# Shaping a minibinder against a NadR/Ttd14 AAA domain

The target is a NadR/Ttd14 AAA domain-containing protein from Cytophagales, possibly just one domain of it. The binding site is a patchwork of helices and loops, mixing aromatic, aliphatic and charged side chains. Our minibinder has 63 residues in three helices.

Target sequence: MPLYIISGGPGAGKTTLLGALRAAGFAGADEVSRQLIQEQVALGSSRVPWRDLAGFAELALARMVADYEAAVQRGGVTFFDRGLPDIVAYLEVAGLPVPAACYAAVDAHPYQPLVFLAPPWAEIYVNDAERWQTFAEATALHGVLRRIYQRLGFAVLELPKTPVAARVAFVRAAAGL

Starting binder: MLTKRQERKAALWLVAIDFIDDSGNEEIREEFLRRFEEIQKENPDGTREENLAIFADELYDER

Predicted complex (target, then binder):
């Protein structure tokens, strides 16, 4: 199944790339955390990353599995804005146990073994004066994310720090699309 | 200077910050930036990680 993950942190141009891939005719699956956070805040729930990351991860797991299964049903090429391995990664970074269900979900929902990782790059990152995460922190998290994806069996391709059209060309060439 | 407890609390925030910054949820981001700025002013000798640990204690201890 031609199901690809695009991952990376803030300030990496991931949203713009996914928009351009959609404009080129490829299906996309949106990152789940934005809507989940909005839903939990509206409910007055504590299942948000800053209060209960493990509980939030359970919600994200369920939503990502649903998105994966919908992409399989639809068929064709789909680019996921993060995937199930990112849940494993963020729990590990936070020093929390990764439930067996997370690993089981990763094993049961195989993506293409090629992941595209959007690195933080200074021009995009430092121009957002309101960003809370520092560039050094973003760089460190990128390194951890790369290592965790490799441990889970992915070949990691770092996206070039170029305008979006060149990034689309890079992705299409690497994926044979 | 960080204890193991402080390291764990700061690590939780590094992940939470990533979700907040990447989410596009500007109201939550502005609220948390403002509160963190206050914590930094209250603890001017504290490192970023020490002040993140303080903020995490503030939120995770609330029920």
């Amino acid at each position: 199944m031609p199901l690809y993950i695009i991952s990376g942190g803030p300030g990496a141009g991931k949203t713009t790339l996914l928009g351009a891939l959609r404009a080129a005719g490829f299906a996309g699956a949106d990152e789940v955390s934005r809507q989940l956070i909005q839903e939990q805040v509206a409910l007055g729930s504590s299942r948000v990353p800053w209060r209960d990351l493990a509980g939030f991860a359970e919600l994200a797991l369920a939503r990502m599995v649903a998105d994966y299964e919908a992409a399989v049903q639809r068929g064709g090429v789909t680019f996921f804005d993060r995937g199930l391995p990112d849940i494993v990664a963020y729990l590990e970074v936070a020093g929390l146990p990764v439930p067996a269900a997370c690993y089981a979900a990763v094993d049961a929902h195989p993506y293409q073994p090629l992941v595209f990782l959007a690195p933080p790059w200074a021009e995009i990152y430092v121009n957002d004066a309101e960003r809370w995460q520092t560039f050094a922190e973003a760089t460190a998290l990128h390194g951890v994310l790369r290592r965790i994806y490799q441990r889970l069996g992915f070949a990691v391709l770092e996206l070039p720090k170029t305008p979006v059209a060149a990034r689309v060309a890079f992705v299409r060439a690497a994926a044979g699309l | 200077m960080l204890t193991k407890r402080q390291e764990r609390k700061a690590a939780l925030w590094l992940v939470a910050i990533d979700f907040i910054d990447d989410s596009g949820n500007e109201e939550i981001r502005e609220e948390f930036l403002r509160r963190f700025e206050e914590i930094q002013k209250e603890n001017p000798d504290g490192t970023r990680e020490e002040n993140l640990a303080i903020f995490a204690d503030e939120l995770y201890d609330e029920r």

All structures and effects on binding here come from computation, not experiment. Each mutant of the binder is compared with the reference, the best design up to that point.

## 1. I17M+N25L+R29Y

I17M+N25L+R29Y is predicted to be unfavorable for binding. Loop residue Leu25 reaches the target's Ile37 and Gln38, and Tyr29 hydrogen-bonds to its Glu130 backbone. But Met17 gives up the isoleucine's packing on target Trp132 and Gln133, and binder Asp21 loses Arg131 and Trp132. Loosening this target loop may outweigh the gains.

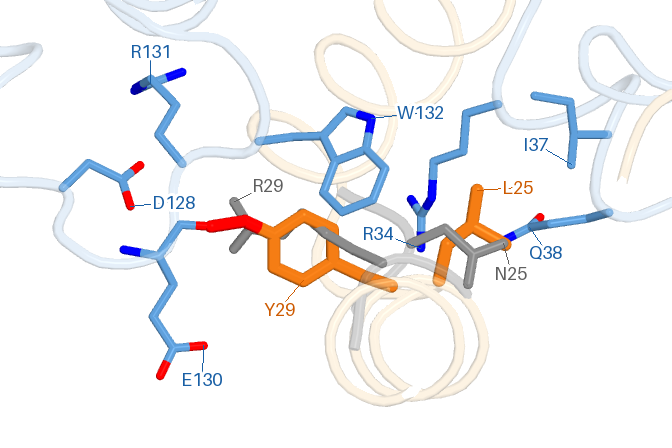
R29Y and N25L near target Ile37, Gln38, Glu130 and Trp132, with old side chains gray, new ones orange and target residues blue. Dashes in these pictures mark polar contacts in a single prediction; a bond that most other predictions lack is treated as absent in the text.

## 2. A11V+D18Y

For A11V+D18Y, predicted binding is lower. In helix 1, Asp18 makes a salt bridge to target Arg82 and a hydrogen bond to Tyr90. Tyr18 trades these for broader packing and hydrogen bonds to Gly8 and Arg82, while Val11 shifts from target Ala94 to Val93. Binder contacts slip elsewhere, suggesting the added bulk unsettles the helix.

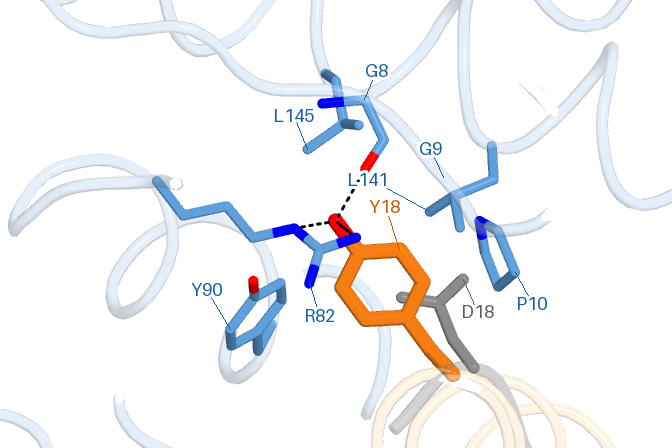
D18Y among target Gly8, Pro10, Arg82, Tyr90 and Leu141.

## 3. D18E+Y60R

The modelled affinity of D18E+Y60R trails that of the reference. Glu18 keeps its charge but finds no lasting partner. In helix 3, Arg60 loses the tyrosine's hydrogen bond to the target's Pro49 backbone and only grazes Trp50 and Arg51. Either loss could be responsible.

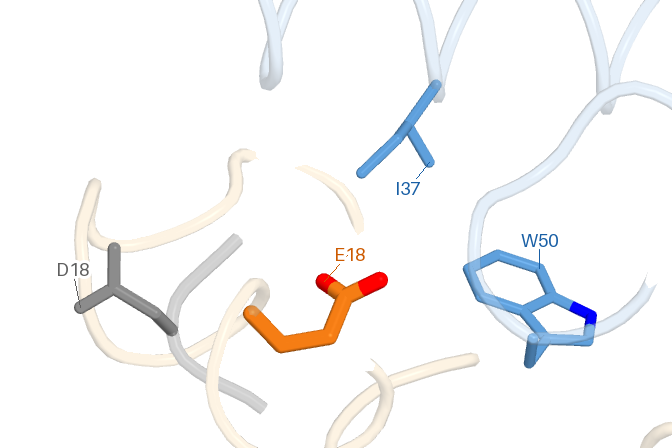
D18E with target Ile37 and Trp50, the old binder superposed on the new pose.

## 4. I20Y+F32Y

Carrying I20Y+F32Y, the binder is expected to bind far worse. In the reference, Ile20 and helix 2's Phe32 both lie against target Trp50, and Phe32 also meets Trp132. Two tyrosines may be too bulky or polar here, but the mutant has no reliable pose to show it.

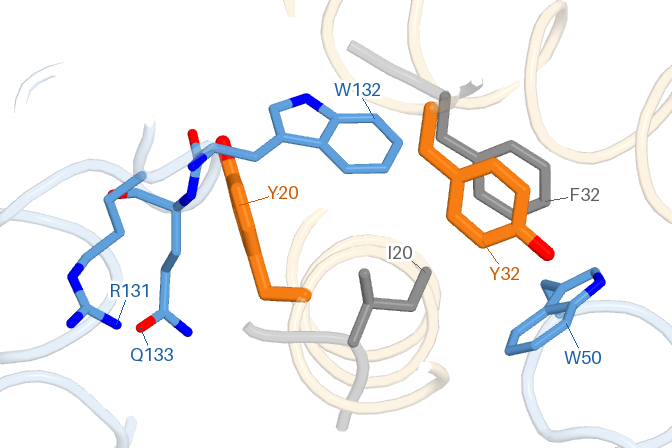
I20Y and F32Y, placed on the reference pose beside target Trp50 and Trp132.

## 5. D22E+R29Y

D22E+R29Y weakens the predicted interaction. Glu22, at the end of helix 1, keeps the salt bridge to target Arg82 and adds Lys14, but comes close to the acidic Glu31 and Asp81. Tyr29 moves from target Glu130 to Trp132. Repulsion is plausible, although R29Y also features in mutant 1 and could share the blame.

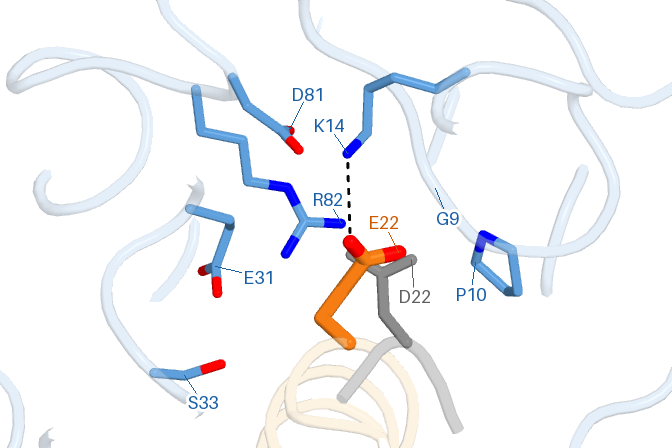
D22E among target Lys14, Glu31, Asp81 and Arg82.

## 6. D21Q+F32T

Following D21Q+F32T, the modelled complex is about equally stable. Gln21 loses the aspartate's hydrogen bonds to the target backbone at Trp132 and Gln133, and Thr32 keeps Trp132 but lets go of Trp50. New packing by binder Phe19 and Ser23 on target Ile37 may compensate. The starting design remains the reference.

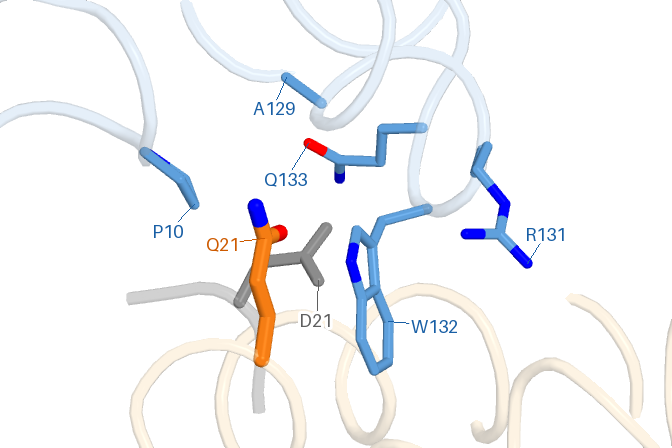
D21Q beside target Pro10, Arg131, Trp132 and Gln133.

## 7. D21L+R48N

D21L+R48N is computed to be strongly unfavorable. Asp21 and helix 3's Arg48 both hydrogen-bond to the target's Trp132 backbone, and Arg48 also pairs with Glu137. Leucine's side chain cannot hydrogen-bond, and asparagine is short and neutral. Losing both anchors is a likely cause, though no trustworthy pose emerges.

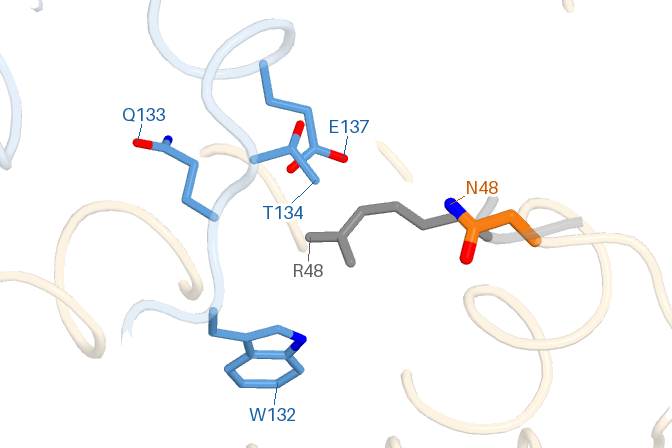
R48N, placed on the reference pose near target Trp132, Thr134 and Glu137.

## 8. A16L+S23D

With A16L+S23D, expected binding drops. Leu16 covers the same target residues as alanine, Pro49 and Trp50, while binder Ala11, Leu12 and Trp13 each lose a contact, as if helix 1 were wedged outward. Asp23 also forfeits a backbone hydrogen bond to target Arg34, despite its complementary charge.

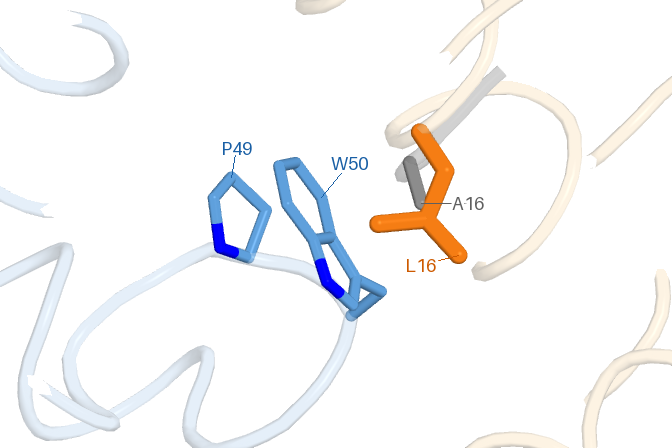
A16L against target Pro49 and Trp50.

## 9. I17W+D18E

I17W+D18E falls short of the reference in predicted affinity. This time Glu18 retains the bonds to target Arg82 and Tyr90, and Trp17 keeps isoleucine's partners, Trp132 and Gln133. Binder Asp21, however, loses its hydrogen bond to the Trp132 backbone, perhaps displaced by these larger neighbors.

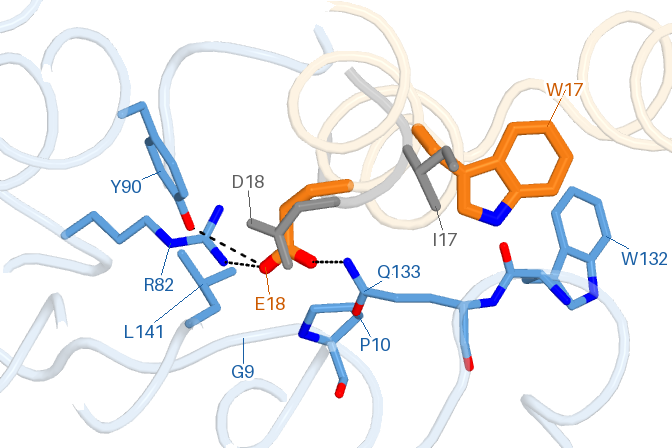
D18E and I17W near target Arg82, Tyr90, Trp132 and Gln133.

## 10. F32M+Y60I

The F32M+Y60I mutant is modelled to bind worse than the reference. Met32 still touches target Trp50 and Trp132. Ile60 merely brushes Trp50 and Arg51 and lacks the tyrosine's hydrogen bond to Pro49, which looks like the clearer loss in this setting.

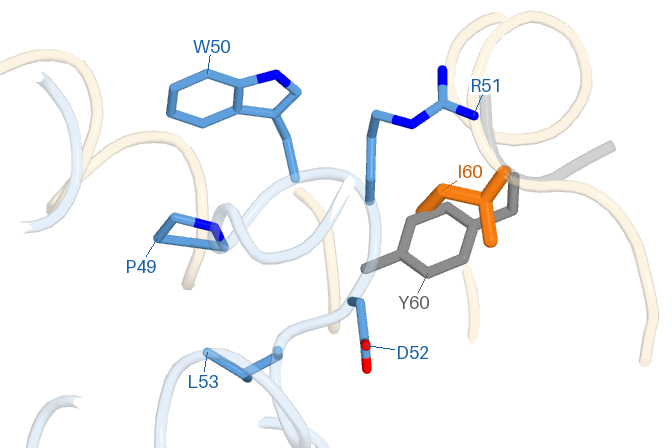
Y60I beside target Pro49, Trp50 and Arg51.

## 11. M1S+D18N+D21Q

M1S+D18N+D21Q loosens the predicted interaction. Position 1 stays off the interface. Asn18 and Gln21 retain only packing on target Pro10, shedding the aspartates' bonds to Arg82, Tyr90 and the Trp132 loop. Binder Phe36 and Leu52 also leave Trp132, so neutralizing both acids together may cost too much.

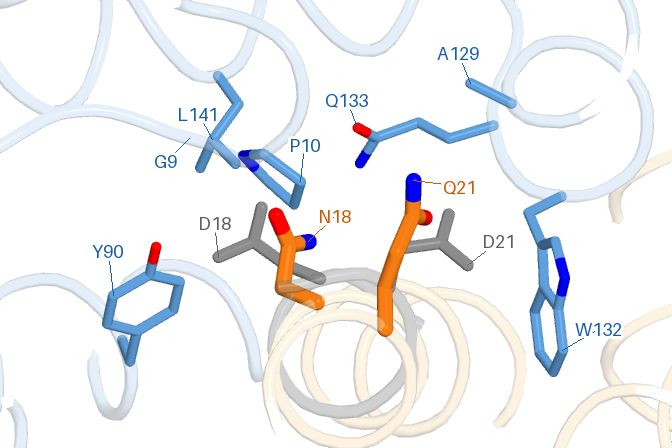
D18N and D21Q near target Pro10, Tyr90, Trp132 and Gln133.

## 12. L12I+D18N+R63Q

After L12I+D18N+R63Q, the computed complex is more stable. Ile12 turns from target Leu96 to Leu53, which binder Phe19 now also touches. Asn18 rests on target Tyr90 without the Arg82 salt bridge, and terminal Gln63 just grazes Asp52. Better hydrophobic packing may be the gain, and that salt bridge appears dispensable. This mutant becomes the reference.

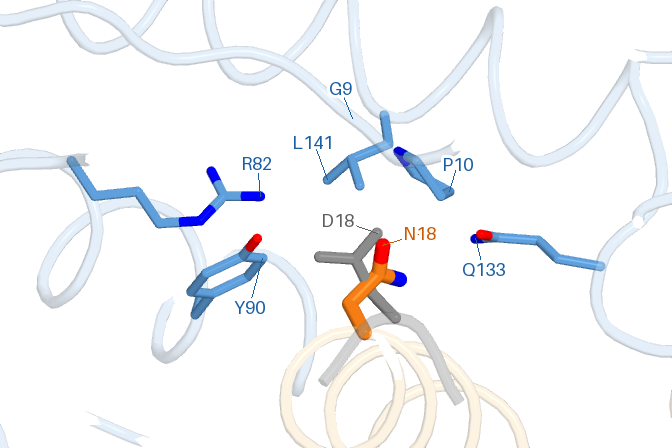
D18N among target Pro10, Arg82, Tyr90 and Gln133.

## 13. I12A+F19Q

I12A+F19Q is very unfavorable in the prediction. Ala12 no longer reaches target Leu53, and Gln19 keeps Pro49 and Phe56 but loses Leu53, Tyr90 and a backbone hydrogen bond to Ser33. Shrinking one greasy side chain and making the other polar probably leaves this hydrophobic patch poorly covered.

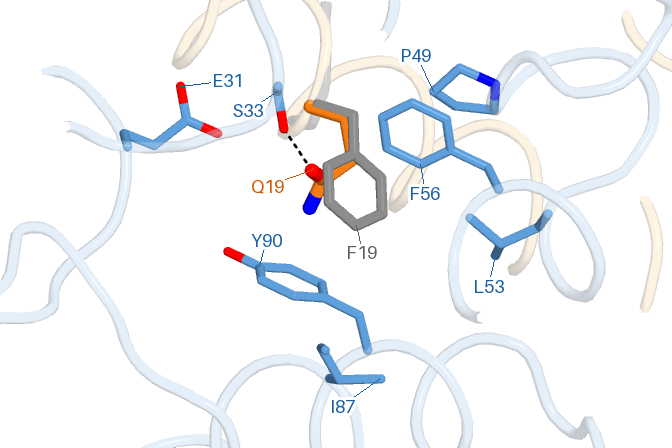
F19Q among target Pro49, Leu53, Phe56 and Tyr90.

## 14. R8Q+F19I

For R8Q+F19I, predicted binding is higher. Where Arg8 only skims the target, Gln8 hydrogen-bonds to its Gly95 backbone. Ile19 gives up Leu53 and Ser33 but holds Pro49, Phe56 and Tyr90, so this patch seems content with a nonaromatic hydrophobe. Binder Asp22 gains a salt bridge to target Lys14. Both substitutions carry forward.

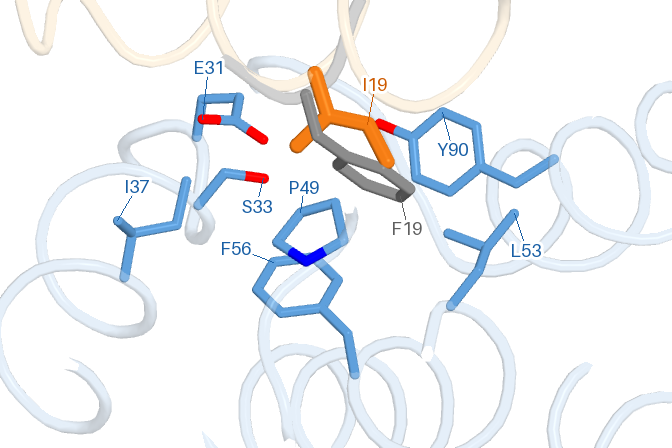
F19I facing target Pro49, Phe56 and Tyr90.

## 15. Q8K+F32N

The affinity computed for Q8K+F32N lies far below that of the reference. Lys8 loses the hydrogen bond to target Gly95, Asn32 loses Trp50, and binder Asp61 disengages from target Arg51. Threonine at 32 also loses Trp50 in mutant 6 without a net penalty, so that contact alone is unlikely to explain the drop.

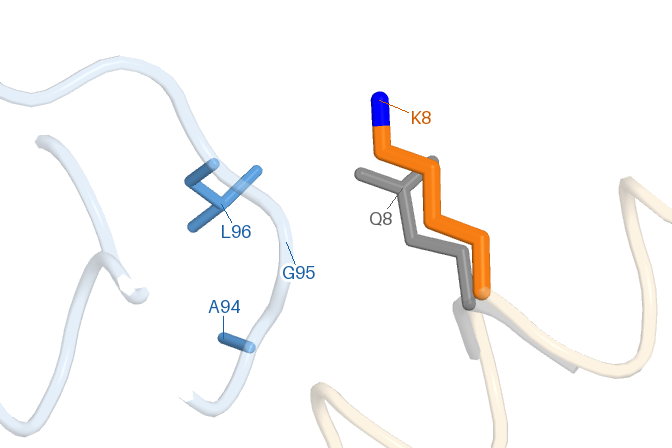
Q8K beside target Ala94, Gly95 and Leu96.

## 16. L14Y+D22F+F32L

With L14Y+D22F+F32L, the binder is predicted to bind less well. Tyr14 adds packing and hydrogen bonds to target Gln133 and the Glu137 backbone. But Phe22 replaces salt bridges to target Lys14 and Arg82 with simple packing on Arg82, and Leu32 loses Trp132. The missing charge is a reasonable suspect.

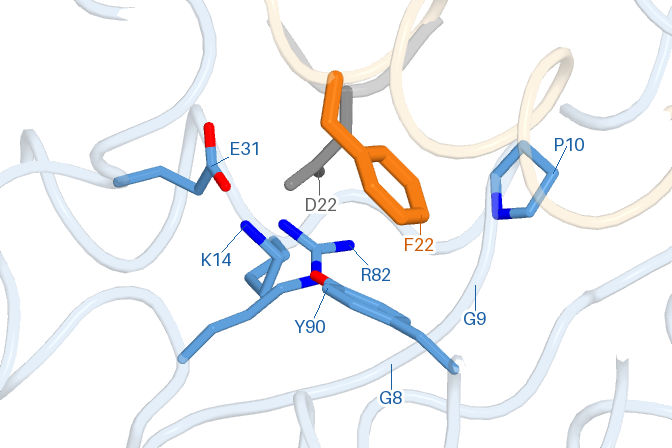
D22F among target Lys14, Glu31 and Arg82.

## 17. N25L+L33K

N25L+L33K strengthens the modelled interaction. Leu25 settles on target Arg34, Ile37 and Gln38, where asparagine makes only glancing contact. Lys33, in helix 2, still packs on target Trp132 and adds a hydrogen bond to the Glu130 backbone, while binder Asp21 regains its bond to Trp132. Unlike mutant 1, this one pairs Leu25 with an apparently firmer hold on that loop. It becomes the reference.

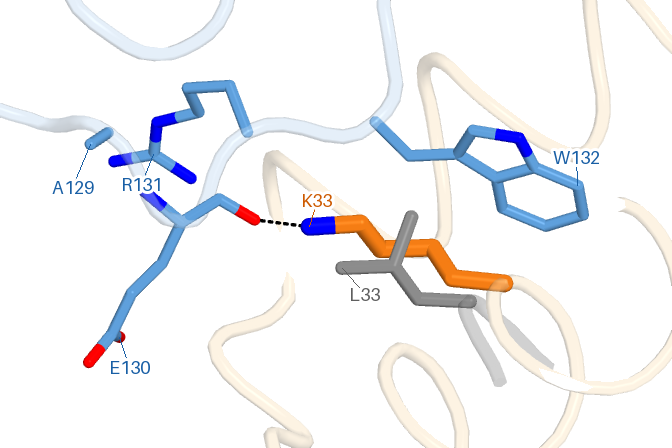
L33K beside target Glu130, Arg131 and Trp132.

## 18. A16T+E27D+L59I+Y60A

Following A16T+E27D+L59I+Y60A, the complex is predicted to be more stable. Thr16 keeps alanine's packing on target Pro49 and Trp50 and adds a hydrogen bond to the Pro49 backbone. Ile59 gains a backbone hydrogen bond to target Arg51. Position 27 has no persistent contact, and by now neither does Tyr60, which may make it expendable. All four substitutions are kept, though their contributions cannot be separated.

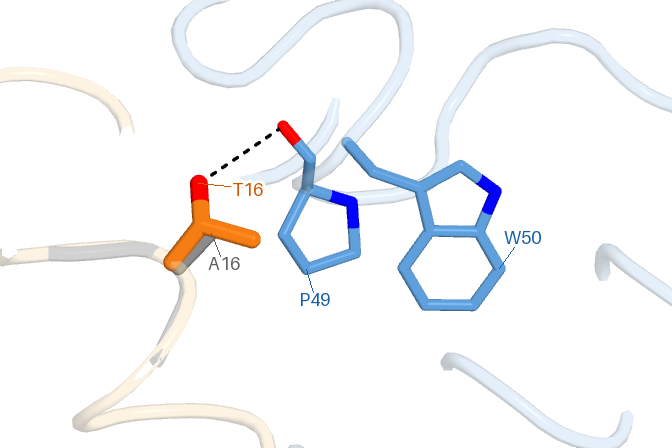
A16T against target Pro49 and Trp50.

## What this target wants

Mutant 18 is the best design overall, with a confidently modelled interface and far better predicted binding than the start.

Final binder: MLTKRQEQKAAIWLVTINIIDDSGLEDIREEFKRRFEEIQKENPDGTREENLAIFADEIADEQ

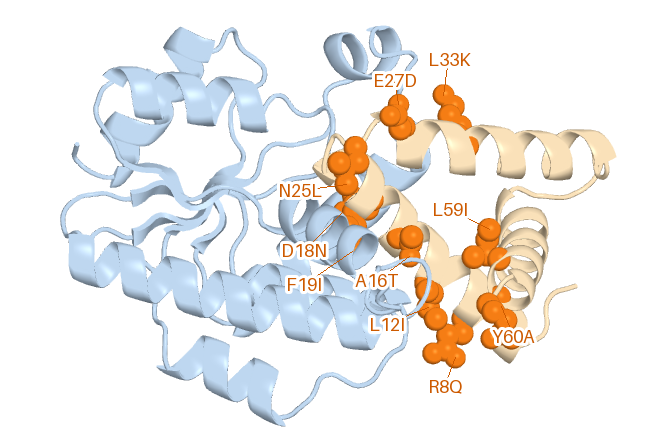
The final complex, target pale blue and binder pale orange, with side chains that differ from the start as orange spheres.

Because substitutions always come in groups, these preferences are inferences. The predictions favor a hydrophobic face on helix 1, with binder Ile12, Val15 and Ile19 covering target Leu53, Phe56, Tyr90 and Ala94. The target's Trp50 and Trp132 are the other main packing surfaces, met by binder Trp13, Ile17, Ile20 and Phe32. Leu25 extends the interface toward target Ile37.

They also favor polar side chains that reach exposed target backbone: Gln8 to Gly95, a compact Thr16 to Pro49, and Asp21, Lys33 and Arg48 to the loop around Trp132. Binder Asp22 supplies a short acid for target Lys14 and Arg82, and Arg48 a base for Glu137, whereas position 18 can be a neutral asparagine.

The changes to avoid are those found in mutants predicted to bind worse: extra bulk at binder positions 16, 17, 18, 20 and 22, trimming 12 while making 19 polar, and removing the polar anchors at 21 and 48 together.